Biochemist: The target is SsrA-binding protein, and the binder is a small three-helix protein.
Target sequence: MSITVNKKAFHDYFVEEKYEAGISLEGWEVKAIRAGRMNIKESYVIIKGGELFLIGMHISPLATASTHVSHDPTRTRKLLLHAKEISKLIGKVERAGYALVPLDLHFVRGRIKLEIGLAKGKKQHDKRADELDKDSKREAQRAMKERQR
Starting binder sequence: DEEEEAEEDEEILEKQLVYAIRTKFLILRSSDLEEVEELVKQFEVAVSNLYRLLKVFAEENPKIDAVARRIRAYLRPATRRVKRRLREVRRQ

Predicted complex (target, then binder):
Amino acid sequence: MSITVNKKAFHDYFVEEKYEAGISLEGWEVKAIRAGRMNIKESYVIIKGGELFLIGMHISPLATASTHVSHDPTRTRKLLLHAKEISKLIGKVERAGYALVPLDLHFVRGRIKLEIGLAKGKKQHDKRADELDKDSKREAQRAMKERQR
Amino acid sequence: DEEEEAEEDEEILEKQLVYAIRTKFLILRSSDLEEVEELVKQFEVAVSNLYRLLKVFAEENPKIDAVARRIRAYLRPATRRVKRRLREVRRQ
């Protein structure tokens, strides 16, 4: 069940592989996300110490959140993946020029999960359009236009 | 502005569709099994992401419904063609 989709990711990147990650969340954060009080639009994934972290996801505390704990809306959050997945992703990022991009938040059996994409950024423009790129754009535009036949 | 947001959504859809179509063309012209298998995986991810975007955008703005239906109508036969090419290359 989808919670939110990071539309900016699909504006800026082409995703080649997808991975599902858990997020280390505090109780107030879980409640806030279930109430729809979060935003992943400006978030990104970093590699630190052989682990993955989500930076810049904003979670707004509920009015009923405890006043005895810190409610940092943009704290760094550890991502939970299998060790072999982490090793593969780190290798791709470091050696093959990929980026790790948050794609969406969703529920899996009541738990909040993040989908991350292994992605390449869109190329800086090619002044002489590749014939393949021209044909692809023409076909996409035709597919999106009204159907006349 | 719902109309301005719909134009941005259509731009995102067009760019992602171009990427999927480009991947399809690369699959159709390749005879290298390893290359075709990798490209088919990439194509399937692109299609999966497109279906997700279509669902989200249609929920946000009904003006996207017609474009969404046309994109889905394109993707179904395109997927069949890609899978047919994979089978052809596997036989060689």
């Amino acid at each position: 069940m989808s919670i939110t989709v990071n539309k900016k990711a699909f504006h800026d990147y082409f995703v080649e592989e997808k991975y599902e990650a858990g997020i280390s969340l505090e109780g107030w954060e879980v409640k806030a996300i279930r109430a729809g009080r979060m935003n992943i639009k400006e978030s990104y994934v970093i590699i630190k110490g052989g682990e993955l972290f989500l930076i810049g996801m904003h979670i707004s505390p509920l009015a009923t959140a405890s006043t005895h704990v810190s409610h940092d809306p943009t704290r760094t959050r550890k991502l939970l993946l299998h060790a072999k997945e982490i090793s593969k992703l780190i290798g791709k990022v470091e050696r093959a020029g990929y980026a790790l991009v948050p794609l969406d938040l969703h529920f899996v059996r009541g738990r909040i999960k993040l989908e991350i994409g292994l992605a390449k950024g869109k190329k800086q423009h090619d002044k002489r359009a590749d014939e393949l790129d021209k044909d692809s754009k023409r076909e996409a535009q035709r597919a999106m236009k009204e159907r006349q036949r | 502005d719902e109309e301005e947001e719909a134009e941005e959504d259509e731009e995102i859809l067009e760019k992602q569709l171009v990427y999927a179509i480009r991947t399809k063309f690369l699959i159709l012209r390749s005879s290298d099994l390893e290359e075709v298998e990798e490209l088919v995986k990439q194509f399937e991810v692109a299609v999966s992401n497109l279906y997700r975007l279509l669902k989200v955008f249609a929920e946000e703005n009904p003006k996207i419904d017609a474009v969404a239906r046309r994109i889905r109508a394109y993707l179904r036969p395109a997927t069949r063609r890609v899978k047919r090419r994979l089978r052809e290359v596997r036989r060689q």
Every structure and every binding effect we discuss here is computed, not measured. First edit pair, on the starting design as baseline: tell me what Lys15 to Asn together with Arg70 to Asn does to predicted affinity for the target.

Structural biologist: Raises it, by prediction, so both edits join the baseline. Lys15, on the binder's first helix, sits close to the target's Lys122, two positive charges side by side. Asn15 is neutral and makes only slight contact with Phe14 and Lys122. Arg70, on the third helix, reaches the target's Met144, Lys145 and Glu146. Asn70 keeps the hydrogen bond to the backbone of Met144 but gives up the other two neighbors. Both edits remove a positive charge near a target lysine, which may be why the design gains, but they came together, so neither can claim the credit.

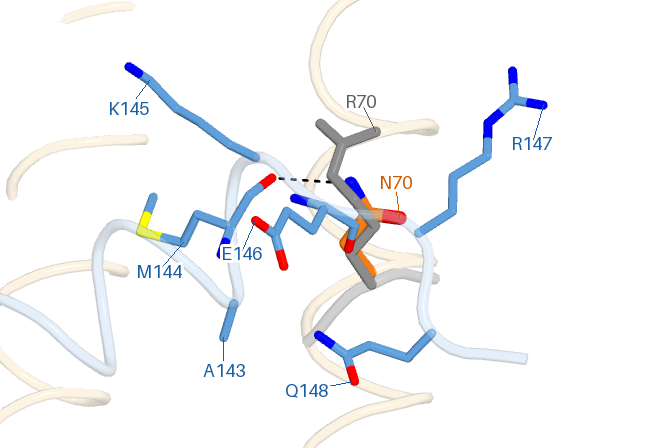
Close-up of Arg70 to Asn, with the old side chain in gray, the new one in orange, and the target's Ala143, Met144, Lys145, Glu146, Arg147 and Gln148 in blue. In every panel, a dashed line is a polar contact in that particular model; a bond that most other predictions lack is treated as absent in the text.

Biochemist: Next, Gln42 to Ile, on the second helix. What's the predicted effect on binding to the target?

Structural biologist: Positive, so Ile42 is carried forward. Gln42 rests against the target's Glu16, and Ile42 rests there too. The binder's Tyr19 also picks up a hydrogen bond to Glu16. The edit trades a polar side chain for a greasy one, and the likely benefit is that Ile gives up less to water when it is buried against the stem of Glu16.

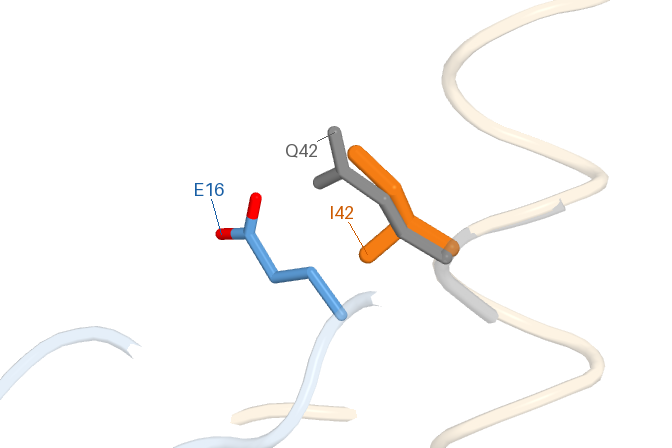
Close-up of Gln42 to Ile, with the target's Glu16.

Biochemist: Glu14 to Lys reverses a charge on the first helix. Going by the predictions, can I order it without worrying about losing binding?

Structural biologist: Yes, binding is expected to hold steady, though with no gain the baseline stays as it was. Glu14 hydrogen-bonds to the target's Gln141 and packs on Met144. Lys14 keeps Met144 and loses Gln141. Elsewhere, the binder's Arg22 gains a salt bridge with Asp130, and Asn70 bonds to the backbone of Glu146. Those gains may offset the loss.

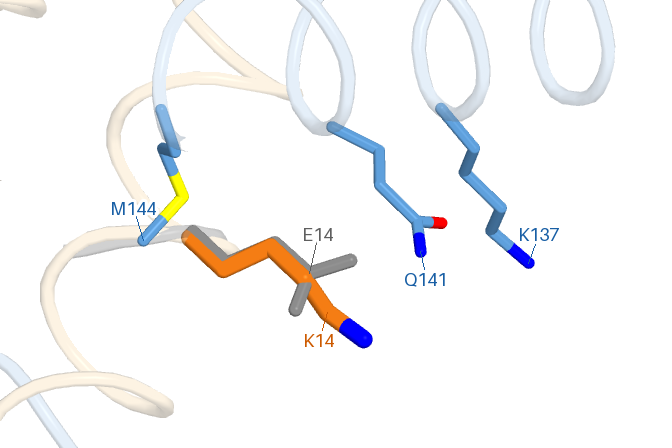
Close-up of Glu14 to Lys, with the target's Lys137, Gln141 and Met144.

Biochemist: Now Arg22 to Lys, same charge but a different shape. Is binding to the target preserved in this design, as modelled?

Structural biologist: Preserved and improved, by prediction, and Lys22 enters the baseline. On the first helix, Arg22 lies against the target's Leu132 and pairs with Asp133. Lys22 does both and also touches Ala129, while the binder's Arg29 gains a salt bridge with Glu131. The positive charge that Asp133 favors is still there, and the slimmer lysine probably fits this spot more easily.

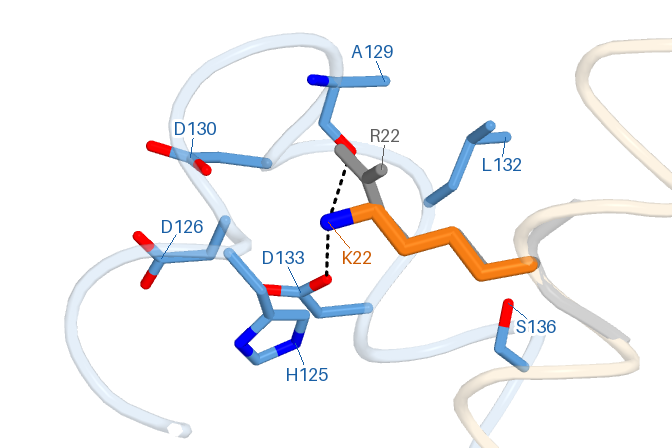
Close-up of Arg22 to Lys, with the target's His125, Asp126, Ala129, Asp130, Leu132, Asp133 and Ser136.

Biochemist: Imagine a version of this binder that differs from the baseline only by Asn70 to His and Tyr74 to Asn, both on the third helix. How would its predicted affinity compare?

Structural biologist: Comparable, roughly unchanged, so neither edit is kept. His70 still bonds to the backbone of Met144 and adds contacts with the target's Glu146 and Arg147. Asn74 keeps Ala143 but loses Tyr74's hydrogen bond to Glu139 and its contact with Gln148. A gain at 70 may be covering a loss at 74, but the pair can't show that.

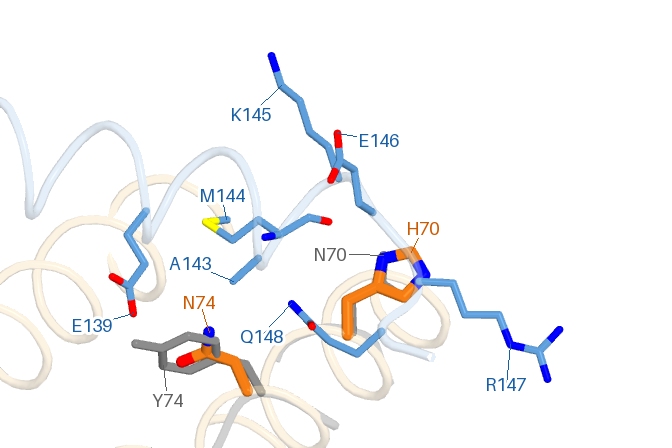
Close-up of Asn70 to His and Tyr74 to Asn, with the target's Glu139, Ala143, Met144, Lys145, Glu146, Arg147 and Gln148.

Biochemist: Position 70 by itself, then: Asn70 to Leu. Relative to the baseline, is this design a tighter or a looser predicted binder?

Structural biologist: Neither; its predicted affinity matches the baseline, which keeps Asn70. Leu70 can't make the hydrogen bond to Met144's backbone, and it shifts its packing from Met144 to Lys145 and Glu146. Two nearby contacts also go, Glu14 with Gln141 and Ala73 with Gln148. By these contacts alone I'd expect a loss, so they don't fully explain the tie.

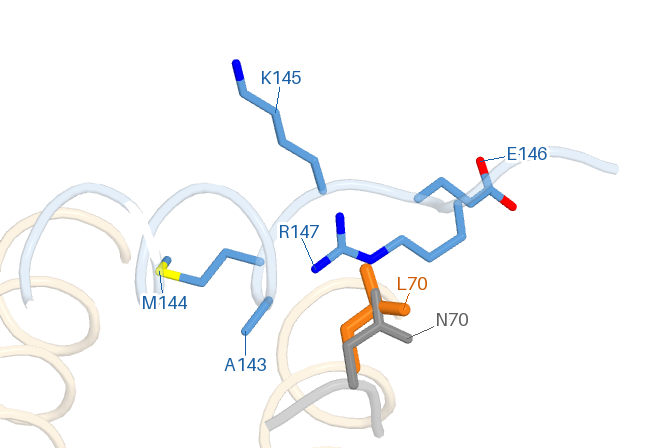
Close-up of Asn70 to Leu, with the target's Ala143, Met144, Lys145, Glu146 and Arg147.

Biochemist: And Asn70 to Arg, which puts back the starting residue? Tell me what it does to predicted affinity for the target.

Structural biologist: Lowers it, so Asn70 stays. Arg70 actually makes more local contacts, bonding to the backbone of both Met144 and Lys145 and packing on both. But it sets a positive charge beside the target's Lys145, and that repulsion is the likely cost. Contacts from Ile42 to Glu16 and from Ala73 to Gln148 disappear as well.

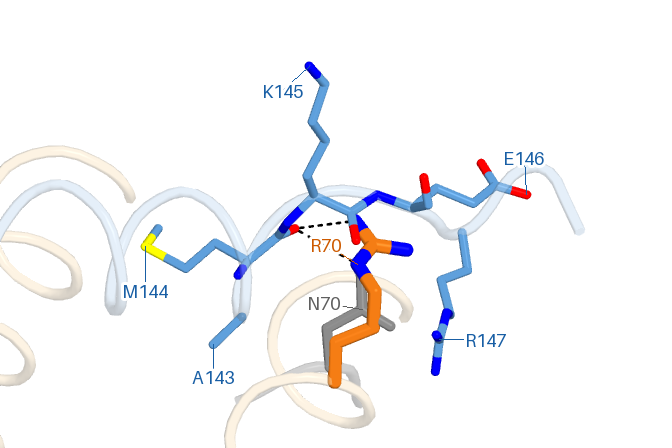
Close-up of Asn70 to Arg, with the target's Ala143, Met144, Lys145, Glu146 and Arg147.

Biochemist: On the second helix, Asn49 to Asp with Arg52 to Tyr. What's the predicted effect on binding?

Structural biologist: Negative, and by a large margin, so the baseline is unchanged. The new contacts look respectable: Asp49 forms a salt bridge with the target's Lys18, and Tyr52 hydrogen-bonds to Ser2 and Asp104 while still packing on Val5. What goes missing is Arg52's pair of salt bridges, with Asp104 and Glu115, and some packing by Ile12 and Gln16 around Phe10, His11 and Phe14. That hardly accounts for so big a drop, and the two edits can't be separated.

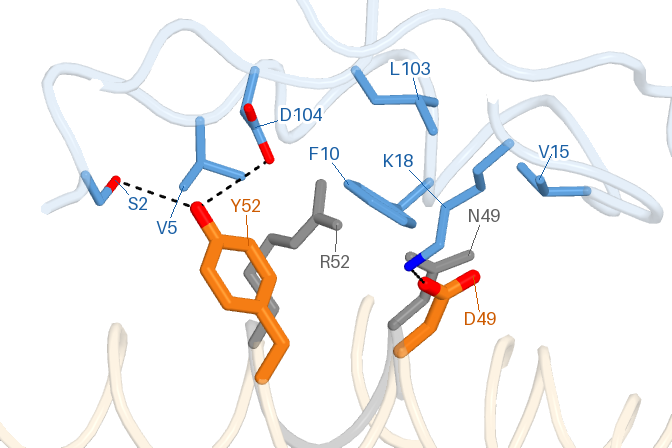
Close-up of Arg52 to Tyr and Asn49 to Asp, with the target's Ser2, Val5, Phe10, Val15, Lys18, Leu103 and Asp104.

Biochemist: Arg52 to Glu, alone. Going by the predictions, can I order that without worrying about losing binding?

Structural biologist: No, binding likely drops, and Arg52 stays in the baseline. Arg52 pairs with the target's Asp104 and Glu115 and packs on Val5, although Lys18 is close by. Glu52 faces the same two acids with a negative charge of its own and loses Val5. Like charges meeting is the probable reason.

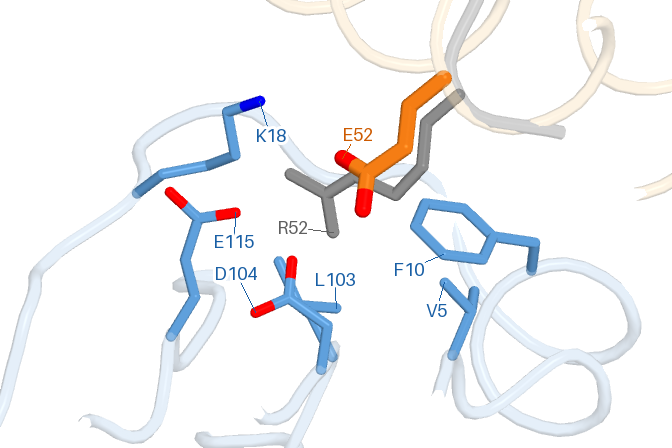
Close-up of Arg52 to Glu, with the target's Val5, Phe10, Lys18, Leu103, Asp104 and Glu115.

Biochemist: Back to the first helix for Leu17 to Tyr. Is predicted binding to the target preserved?

Structural biologist: Yes, essentially preserved, with no gain to carry forward. Leu17 packs on the target's Ala140 and Met144; Tyr17 packs on Ala140 and Ala143. Around it, Glu14 loses Gln141, and Asn70 trades its bond to Met144's backbone for a contact with Ala143. This surface probably accepts either side chain because both are largely hydrophobic.

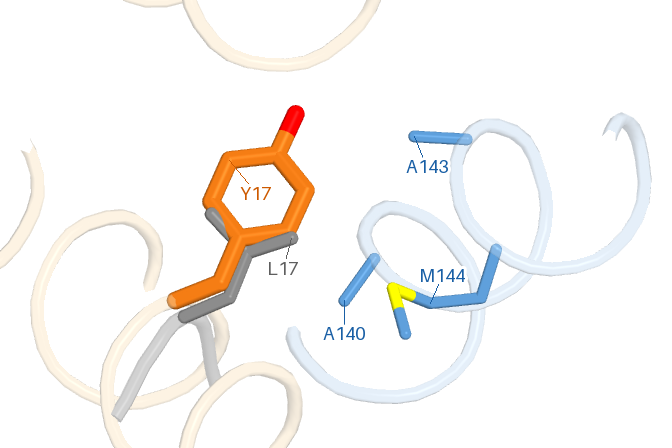
Close-up of Leu17 to Tyr, with the target's Ala140, Ala143 and Met144.

Biochemist: Imagine a version that differs from the baseline only by Arg52 to Leu. How would its predicted affinity compare?

Structural biologist: Higher than the baseline's, so Leu52 is carried forward. It gives up both salt bridges, with Asp104 and Glu115, yet packs on the target's Val5 and Asp104, and the binder's Asn49 gains packing on Lys18. A likely reason is that a greasy side chain suits Val5 and no longer puts a positive charge near Lys18.

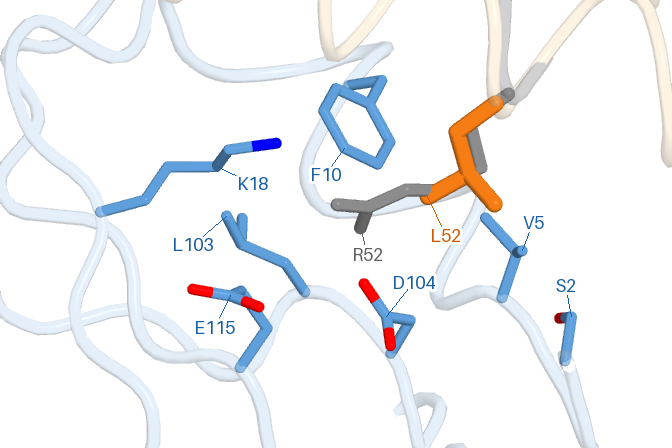
Close-up of Arg52 to Leu, with the target's Ser2, Val5, Phe10, Lys18, Leu103, Asp104 and Glu115.

Biochemist: Ser48 to Glu, one helix turn before Leu52. A tighter or a looser predicted binder than the baseline?

Structural biologist: Neither; predicted affinity matches, and Ser48 stays. Ser48 hydrogen-bonds to the target's Lys18, and Glu48 replaces that with a salt bridge to the same lysine. Leu52 loses its contact with Asp104, which may cancel whatever the added charge brings.

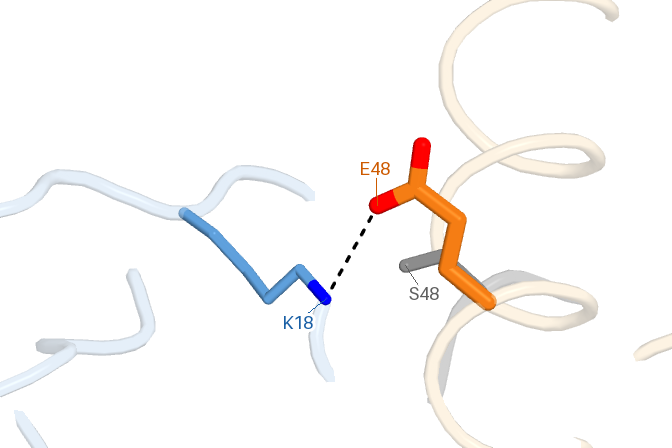
Close-up of Ser48 to Glu, with the target's Lys18.

Biochemist: Leu13 to Ala, on the first helix. Tell me what it does to predicted affinity.

Structural biologist: Lowers it, by a lot, so Leu13 stays. The contacts don't explain this, since Leu13 only grazes the target's Met144. The model can't place the Ala13 design on the target with any confidence, so there are no new contacts to read. Alanine is much smaller, and perhaps Leu13 matters more for holding the binder's own helices together than for touching the target.

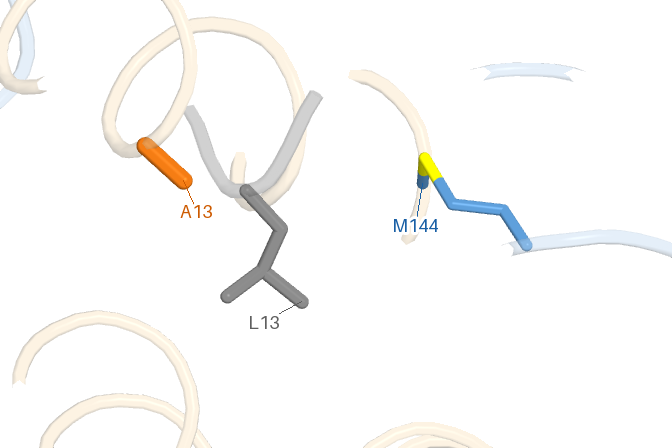
Close-up of Leu13 to Ala, with the variant laid onto the earlier design's pose and the target's Met144 shown.

Biochemist: Ile42 to Arg, at a position already edited once. Predicted effect on binding?

Structural biologist: Neutral, so Ile42 remains. Arg42 still packs on the target's Glu16 and adds a salt bridge with it. Against that, the binder's Glu38 now lies near Glu17, negative beside negative, and Leu26 loses Ala129. The new charge pair probably just makes up for the lost greasy surface.

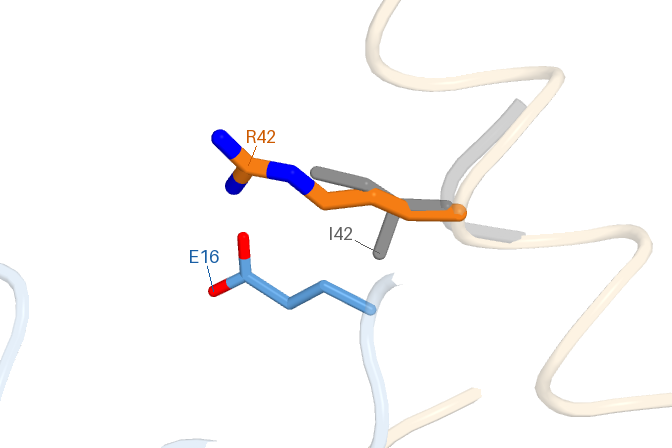
Close-up of Ile42 to Arg, with the target's Glu16.

Biochemist: Gln16 to Gly with Tyr19 to Asp, both on the first helix. Going by the predictions, can I order the pair without worrying about losing binding?

Structural biologist: No, binding likely drops, and steeply; the baseline stands. Gln16 bonds to the backbone of the target's Phe10 and Tyr13 and packs on Phe10 and Phe14, and Tyr19 packs on Phe14 too. Gly16 has no side chain to do any of this, and Asp19 swaps an aromatic ring for a charge. No reliable placement comes out for this design, so the loss can't be divided between the two.

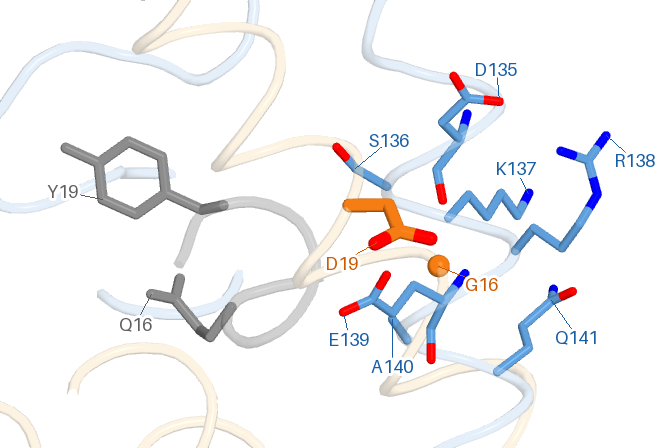
Close-up of Gln16 to Gly and Tyr19 to Asp, with the variant laid onto the earlier design's pose and the target's Asp135, Ser136, Lys137, Arg138, Glu139, Ala140 and Gln141 shown.

Biochemist: Phe25 to Glu on the first helix, with Asn49 to Gln on the second. Is predicted binding preserved?

Structural biologist: No, it's greatly reduced, and neither edit is kept. Phe25 covers the target's Leu132, Asp135, Ser136 and Glu139. Glu25 keeps only Leu132 and brings a negative charge up to Glu139. Gln49 still touches Phe10 but loses Asn49's hydrogen bond to Lys18. Losing the aromatic ring in an acidic neighborhood looks costly, though the shares of the two edits remain unknown.

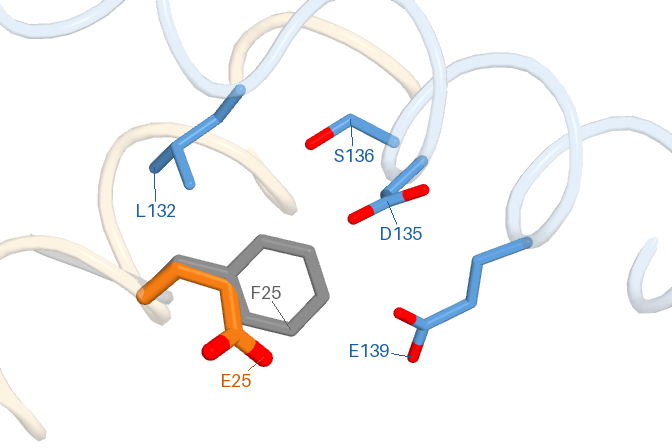
Close-up of Phe25 to Glu, with the target's Leu132, Asp135, Ser136 and Glu139.

Biochemist: Imagine a version that differs from the baseline only by Arg29 to Val and Glu60 to Gln. How would its predicted affinity compare?

Structural biologist: Lower than the baseline's, so both residues stay. Arg29, on the first helix, pairs with the target's Glu131, while Val29 only brushes Arg128. Glu60, on the second, pairs with Lys7, and the neutral Gln60 hardly reaches it. Two salt bridges vanish together, a plausible cause, but which one matters more is open.

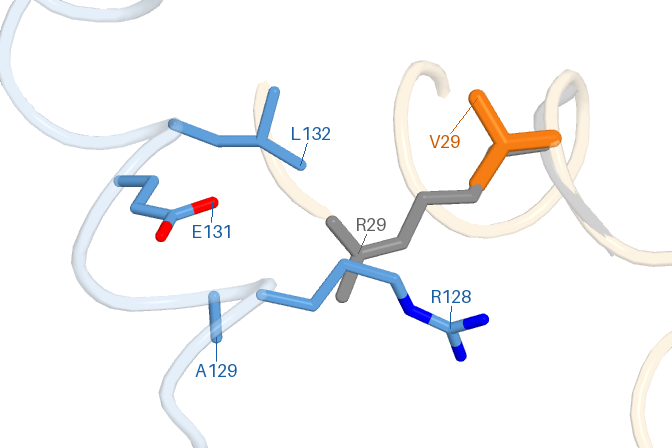
Close-up of Arg29 to Val, with the target's Arg128, Ala129, Glu131 and Leu132.

Biochemist: Asp9 to Arg on the first helix, with Asn70 to Gly on the third. Tighter or looser than the baseline, by prediction?

Structural biologist: Looser, so the baseline holds. Asp9 has a salt bridge with the target's Lys7; Arg9 meets that lysine with a matching positive charge. Gly70 loses the bond to Met144's backbone and the packing on Met144 and Glu146. Either change could plausibly hurt, and the pair doesn't say which does.

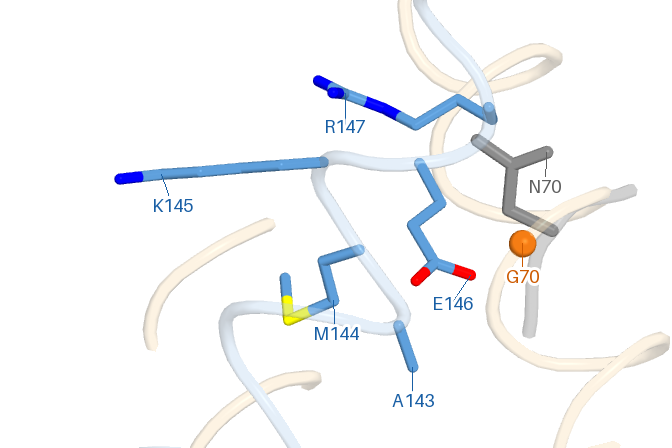
Close-up of Asn70 to Gly, with the target's Ala143, Met144, Lys145, Glu146 and Arg147.

Biochemist: Which design does that leave as the overall best?

Structural biologist: The one carrying Lys15 to Asn, Arg22 to Lys, Gln42 to Ile, Arg52 to Leu and Arg70 to Asn. It is predicted to bind far better than the starting design.
Final binder sequence: DEEEEAEEDEEILENQLVYAIKTKFLILRSSDLEEVEELVKIFEVAVSNLYLLLKVFAEENPKIDAVARNIRAYLRPATRRVKRRLREVRRQ

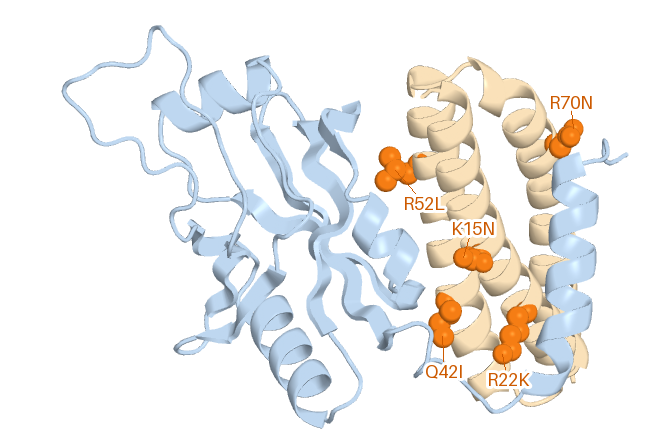
The whole final complex, with the target in pale blue, the binder in pale orange, and the side chains that differ from the start as orange spheres.

Biochemist: So what does this target want from a binder?

Structural biologist: The predictions favor matching each patch of its surface. Around the target's Phe10, Phe14 and Met144, they favor hydrophobic packing, from residues such as Ile12, Leu17, Tyr19, Leu53 and Ile71. Leu17 can be Tyr at no predicted cost. Near Val5, position 52 does best with Leu; Arg is weaker and Glu weaker still, while Tyr was seen only alongside another edit.

The acidic stretch from Glu131 to Glu139 suits positive side chains, with Lys22 predicted better than Arg22, and Arg29 and Lys24 pairing nearby. Phe25 belongs there too, as far as a paired edit can tell. Lys7 faces Asp9 and Glu60, and keeping those acids looks sensible, though neither was changed alone.

At position 70, near Lys145, avoid Arg. Asn and Leu are predicted equal, His held level only in a pair, and Gly was part of a pair that lost. Position 42 favors Ile over Gln, with Arg as good as Ile. Positions 14 and 48 tolerate a change of charge. Leave Leu13 alone, even though it scarcely meets the target: a residue can matter a great deal without showing up in the contacts.